Tuning a minibinder against an alphaproteobacterial PAS domain-containing protein

The target is a PAS domain-containing protein from Alphaproteobacteria: MSLKRSFRAELELSQSVIDSLPEAVAVFSPAGRLVVSNNAYAALWGSDPSTMLGEMFLSEASRDWQDQCTPSPVWDDLRDFATRRHDRAEWTVDLTLLDGRGLRCRVTPLAGGATLCAFSVQGAALPADDAAQAVRAH

The starting minibinder is: MELKTYTAAELNRLVSEIAKNDPSGNYGQFKKDGKTYRVFYLPFSKKIVIYESDDLRNWREVAVIEEQ

In silico complex, binder last:
Amino acid sequence: MSLKRSFRAELELSQSVIDSLPEAVAVFSPAGRLVVSNNAYAALWGSDPSTMLGEMFLSEASRDWQDQCTPSPVWDDLRDFATRRHDRAEWTVDLTLLDGRGLRCRVTPLAGGATLCAFSVQGAALPADDAAQAVRAH
Amino acid sequence: MELKTYTAAELNRLVSEIAKNDPSGNYGQFKKDGKTYRVFYLPFSKKIVIYESDDLRNWREVAVIEEQ
């Protein structure tokens, strides 16, 4: 009883720290199952995995992200990265949300083959994609 | 679609030239013959992918260029 309460308190503190960060965070197990997400993730993508029934996998999550971005070939690379067992190095790529905001995606290998996906919304001054979106809006 | 190989220096120059014509950020964009092209560099697979669009809404992949 006491040990379980202490472990739960540590997990809740860790989640509270992650939820304080402005970067949207998702962590996937080696099998591709979502095991960590934060408040910024839910705010960015418009869904909160903690309120969903069942498990969310990277294959499903990445398609949801892809549908909210302008077309990019990065998504197959992300899915391939998540399944690679060796020689995985961190990488970043810039994406454009359909609303014209810039999005920096950082993909980081974690111990045991887990994958961290972190998203940072760039400022309103992301020039190339804003110009393309403005043309489409007219 | 034909794969071509480029040295890292050639790839960086190609991406830089495209980006110079459209200083928009993480990809180069240009227009030719009434169509719009976007050039992406993929840091994980180390290749260039080129998309083409008539309307800036629907995009098709028209080239993949692999880094040497």

All structures and outcomes here are computed predictions rather than measurements, and real binding may differ.

The first design is D22S+Y41K+L42M+L56F. Of these binder residues, only Leu42 steadily touches the target, at Pro73, Val74 and Asp77. The set is predicted to bind better and is kept. Met42 holds the same patch, Phe56 reaches target Leu126, and Ser22 grazes target Asp94. The binder also shifts, gaining hydrogen bonds from its Ser24 backbone to target Asp94 and its Arg38 to target Thr70. No single mutation can take the credit.

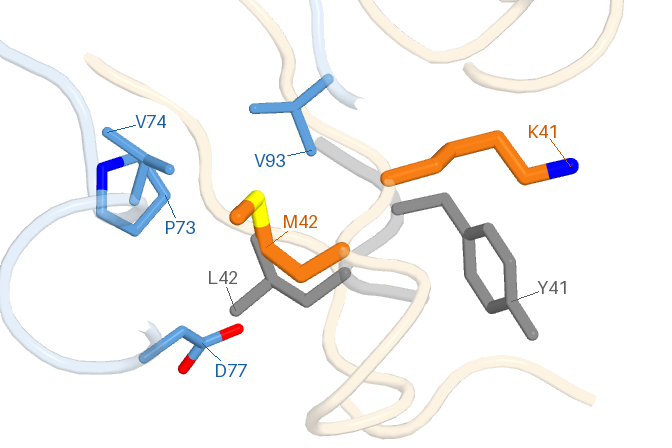
L42M and Y41K with target Pro73, Val74 and Asp77; old side chains are gray, new ones orange and target residues blue. The close-ups each come from a single predicted structure, whose polar contacts are dashed; the text goes by what most predictions agree on, which may be fewer bonds.

N26Y replaces a binder loop asparagine that hydrogen-bonds to the target backbone at Thr92 and Asp94. Predicted binding is much weaker than for the best design so far, and the binder cannot be placed reliably. Tyrosine probably cannot mimic the small amide against this target strand.

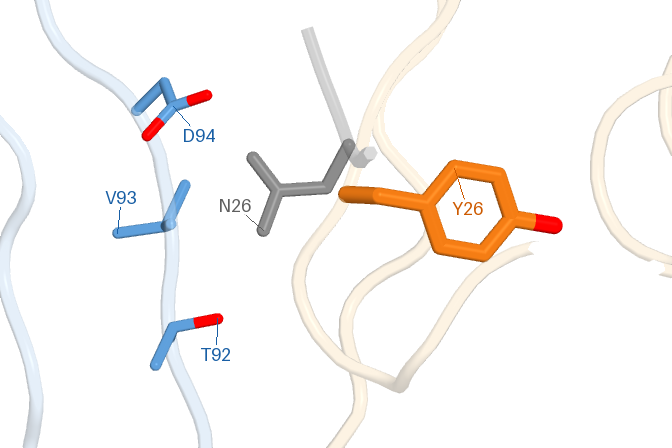
N26Y beside target Thr92, Val93 and Asp94.

F56Y+W59M changes loop residues resting on target Leu126 and Pro71, respectively. The pair is expected to hurt. Tyr56 moves to target Thr70 and Leu98, while Met59 stays on Pro71. Binder Arg38 loses its hydrogen bond to Thr70, which may contribute.

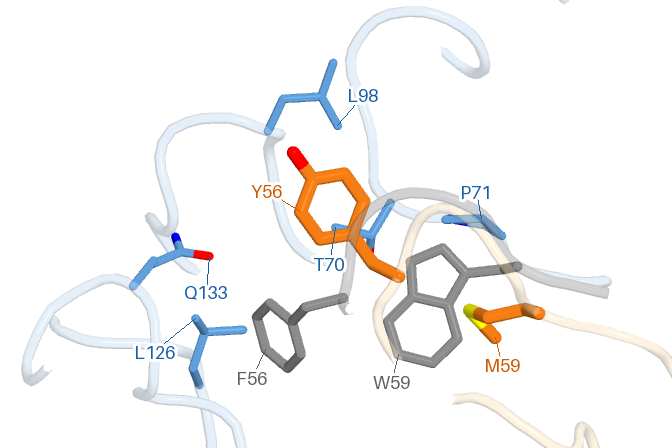
F56Y and W59M near target Thr70, Pro71, Leu98 and Leu126.

F44I swaps a loop ring lying against target Asp77, Asp80, Phe81, Arg84 and Trp91. This design is far inferior by the score. Ile44 adds a backbone hydrogen bond to Asp77 but misses Asp80 and Arg84, suggesting that a branched side chain covers this surface less well than a flat ring.

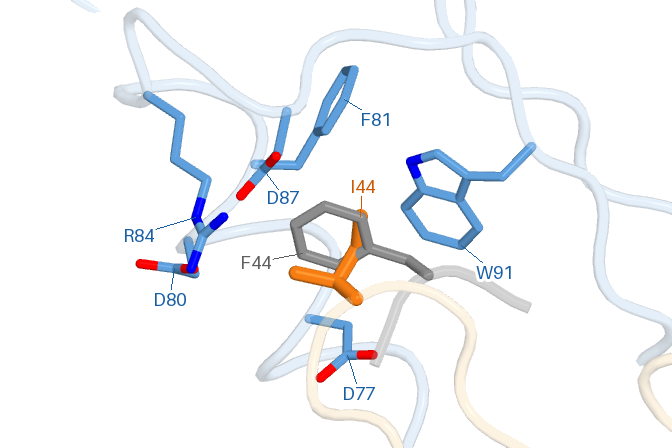
F44I among target Asp77, Phe81, Arg84 and Trp91.

N26Q+P43N alters the asparagine bonded to the target backbone and a proline touching target Trp91 and Val93. It is predicted to bind far worse, with no dependable arrangement of the complex. Glutamine may be too long, or the loop may need proline's rigidity.

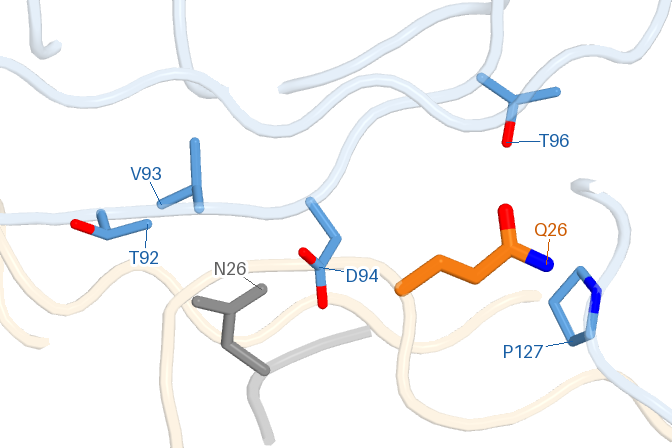
N26Q overlaid on the earlier pose, by target Thr92 and Asp94.

Y27K changes a residue in the binder's first strand that only brushes target Asp94 and Thr96. It is expected to hurt badly, and the binder's placement becomes uncertain. Such light contacts do not explain the loss; perhaps the ring supports the binder's own structure.

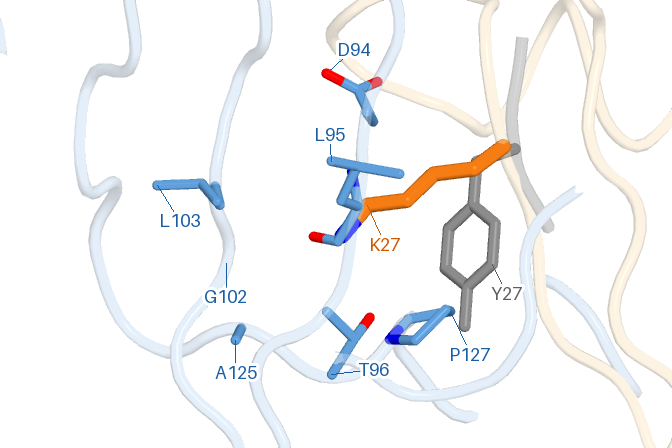
Y27K overlaid on the earlier pose, by target Asp94, Leu95 and Thr96.

T36I+R38Q falls in the binder's second strand, where Thr36 has no lasting target contact and Arg38 hydrogen-bonds to target Thr70. Predicted to bind more tightly, it becomes the best design so far. Gln38 bonds to target Thr70 and Thr96, Ile36 stays off the interface, and binder Tyr27 and Phe40 gain packing on target Leu95 and Val93. A neutral amide may suit the threonines, though neither mutation is tried alone.

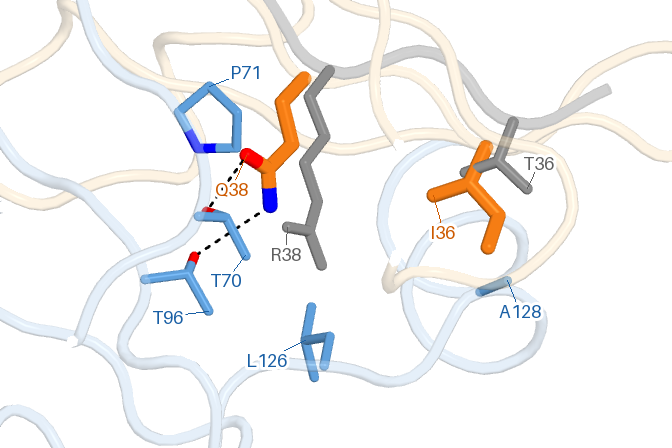
R38Q and T36I with target Thr70, Pro71 and Thr96.

In L3K+N21R+Q29M, only Gln29 starts in contact, skimming target Thr96 and the stretch around Leu126. The design is superior by the score and carries forward. Met29 settles on Thr96, Arg21 grazes target His138, and binder Gln38 gains a hydrogen bond to the target's Pro71 backbone. Firmer packing near Thr96 is one possible reason.

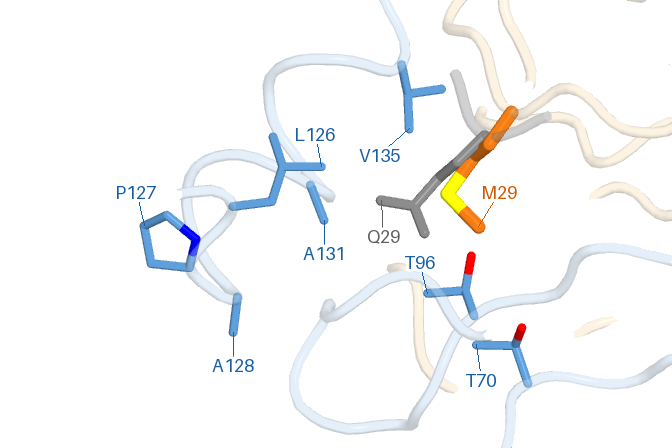
Q29M near target Thr96, Leu126 and Pro127.

N26T+F30Y+K31Q+M42A changes the backbone-bonding asparagine, two strand residues off the interface, and the methionine covering target Pro73, Val74, Asp77 and Val93. Predicted binding is far weaker. The binder shifts, Ala42 loses the patch, and Thr26 bonds to target Asp94 only backbone to backbone. These losses probably outweigh Tyr30's new contact with target Ala132.

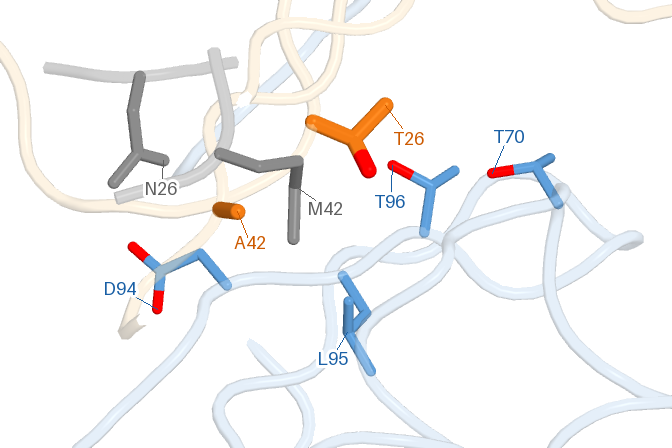
N26T and M42A with target Asp94 and Thr96, the old binder overlaid on the new pose.

D54E lengthens an acidic loop residue with no steady partner on the target. It is expected to help and is retained. Glu54 has no such partner either, so the contacts do not explain the gain.

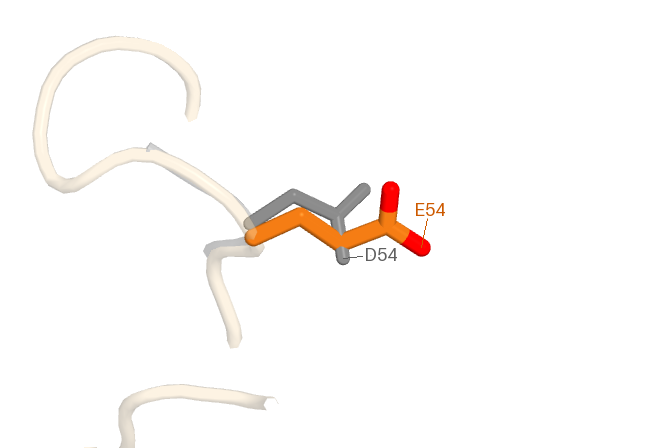
D54E, the old binder overlaid on the new pose, with no target residue close enough to draw.

F44A removes the ring spanning target Asp77, Asp80, Phe81, Arg84 and Trp91. The design is predicted to bind worse. Ala44 keeps only Trp91, and binder Ser45 loses its backbone hydrogen bond to Asp77. Lost coverage is the likely cause, although isoleucine's larger setback in an earlier background suggests that size is not everything.

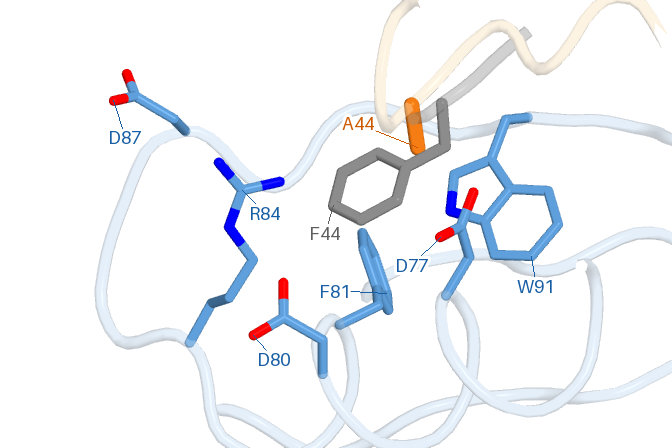
F44A among target Asp77, Phe81, Arg84 and Trp91.

Next comes E17I+Y27F+M29L+F40Y. Binder Glu17 is off the interface, Tyr27 hydrogen-bonds to target Thr96 and touches Asp94, Leu95 and Leu126, Met29 rests on Thr96, and Phe40 bridges the target's Pro73 and Val93 regions. The combination is far inferior by the score. Phe27 keeps only Asp94, Leu29 moves to Leu126, and binder Ser22 and Ser24 lose contacts, although Tyr40 bonds to the target's Pro71 backbone. Losing Tyr27's hydroxyl may be part of the cost.

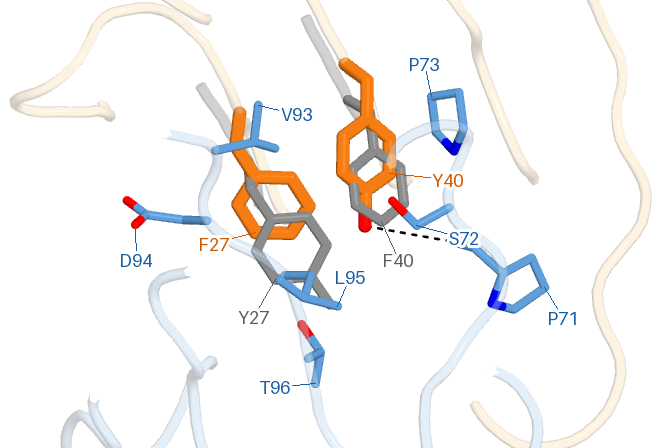
F40Y and Y27F with target Pro71, Pro73, Asp94 and Thr96.

Q38F+F44K replaces the amide bonded to target Thr70 and Pro71 and the ring beside target Arg84 and Trp91. It is expected to hurt greatly, and no trustworthy complex emerges. Phenylalanine cannot supply the amide's hydrogen bonds, and lysine may suit the partly aromatic patch poorly.

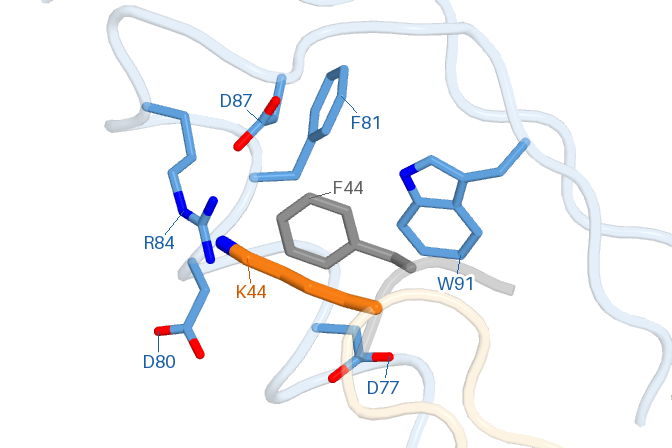
F44K overlaid on the earlier pose, by target Phe81, Arg84 and Trp91.

M42I+S45N+F56H+W59I alters the methionine on target Pro73, the serine bonded to target Asp77, and two rings around target Thr70. The design is predicted to bind much more weakly and has no reliable placement. Several contacts may fail together, but their roles cannot be separated.

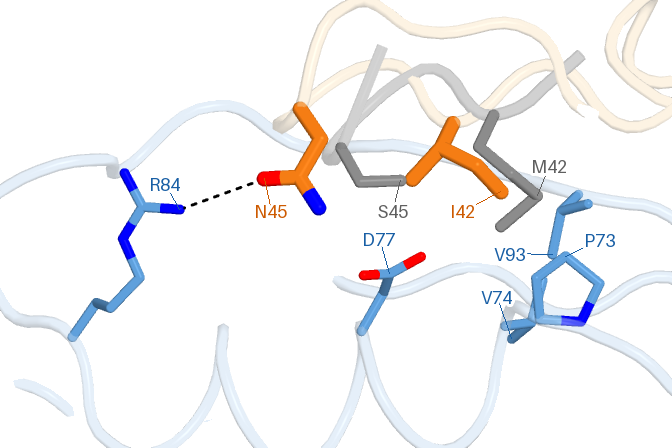
M42I and S45N near target Pro73, Val74 and Asp77.

P23N+W59F changes a loop proline against target Gln122 and the tryptophan on target Thr70 and Pro71. The result is inferior by the score. Phe59 keeps those partners, but Asn23 makes only glancing contacts, and binder Ser22 and Ser24 lose some of theirs. Proline may hold that loop in shape.

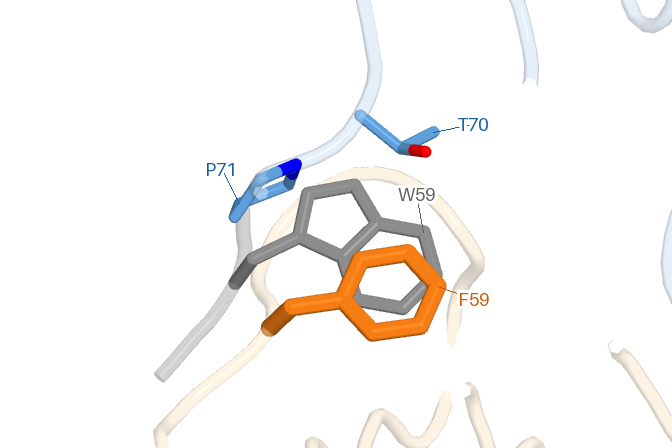
W59F beside target Thr70 and Pro71.

N26D+Q38F replaces amides bonded to target Thr92 and Asp94 on one side and Thr70 and Pro71 on the other. Predicted binding is far worse, with the docking left uncertain. Neither new side chain normally donates a hydrogen bond, which the target's backbone carbonyls probably require.

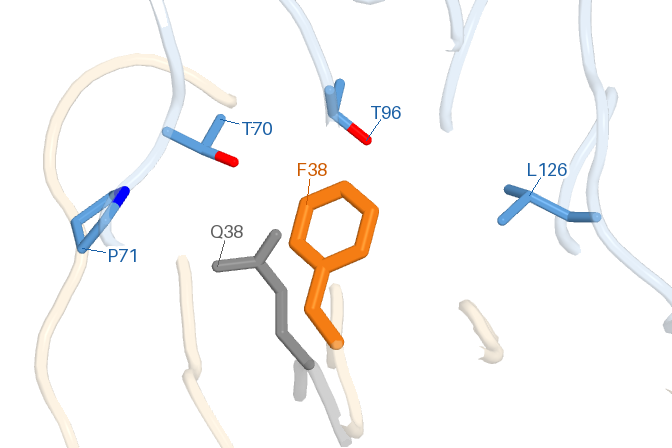
Q38F near target Thr70, Pro71 and Thr96.

In M42L+P43L+F56L+V62I, binder Met42 starts on the target's Pro73 patch, Pro43 on target Trp91 and Val93, and Phe56 on target Thr70 and Thr96, while Val62 has no steady contact. The set is expected to hurt considerably. Leu42 keeps only Pro73, Leu43 disengages, and Leu56 moves to target Leu126. Thinner packing is a plausible cause.

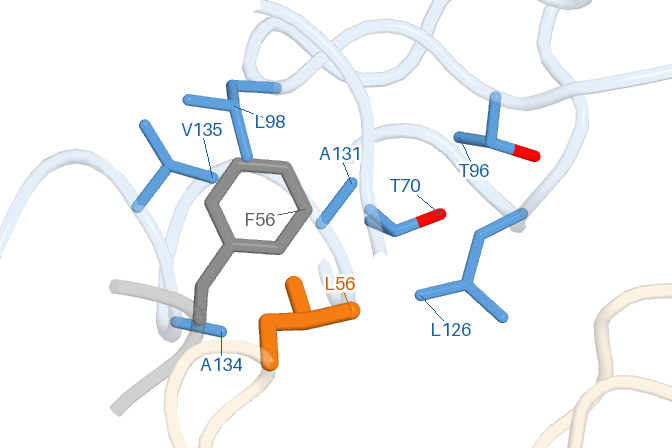
F56L near target Thr70, Thr96 and Leu126.

R21F+K32D+M42R+F56L changes the same Met42 and Phe56, plus a helix arginine skimming the target near Pro127 and a lysine off the interface. It is predicted to bind far worse. Arg42 forms a salt bridge with target Asp77 but gives up Val74 and Val93, and Leu56 only grazes target Thr70. The binder shifts and its Ser24 loses its bonds to target Asp94, losses the charge pair apparently cannot offset.

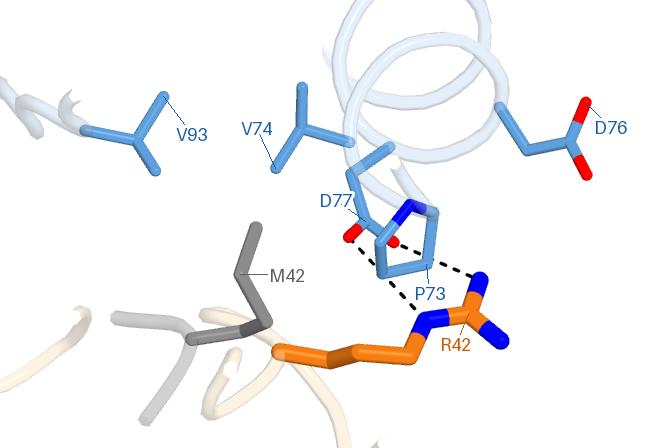
M42R among target Pro73, Val74, Asp77 and Val93.

The best design overall, far superior to the start by the score, carries L3K+N21R+D22S+Q29M+T36I+R38Q+Y41K+L42M+D54E+L56F: MEKKTYTAAELNRLVSEIAKRSPSGNYGMFKKDGKIYQVFKMPFSKKIVIYESEDFRNWREVAVIEEQ

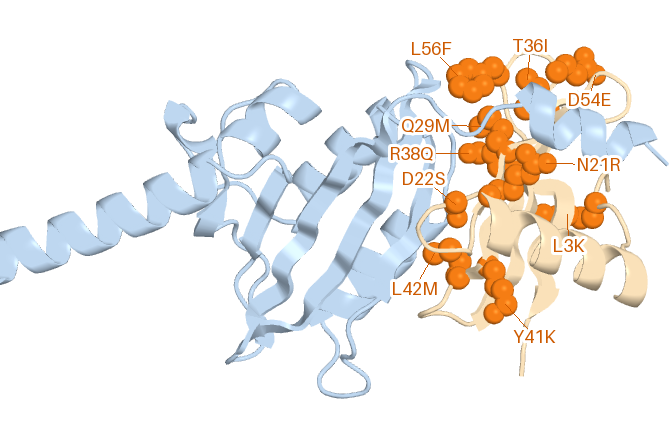
The final complex, with the target pale blue, the binder pale orange and side chains that differ from the start as orange spheres.

The predictions favor a binder that meets the target strand from Thr92 to Thr96 with well-placed polar groups: small serines at binder positions 22 and 24, asparagine at 26 and tyrosine at 27, with Pro23 and Met29 packing alongside. Binder Gln38 offers an amide to target Thr70 and Pro71, and binder Ser45 bonds to target Asp77.

They also favor broad nonpolar cover, with binder Phe40, Met42 and Pro43 across target Pro73 and Val93, binder Phe44 against target Phe81 and Trp91, and the binder's Phe56 and Trp59 rings around target Thr70. The clearest things to avoid, each tried alone, are tyrosine at 26, lysine at 27, and isoleucine or alanine at 44. Other replacements for Asn26, a ring at 38, and a tiny or charged residue at 42 also look unfavorable, though that evidence comes only from combined mutations.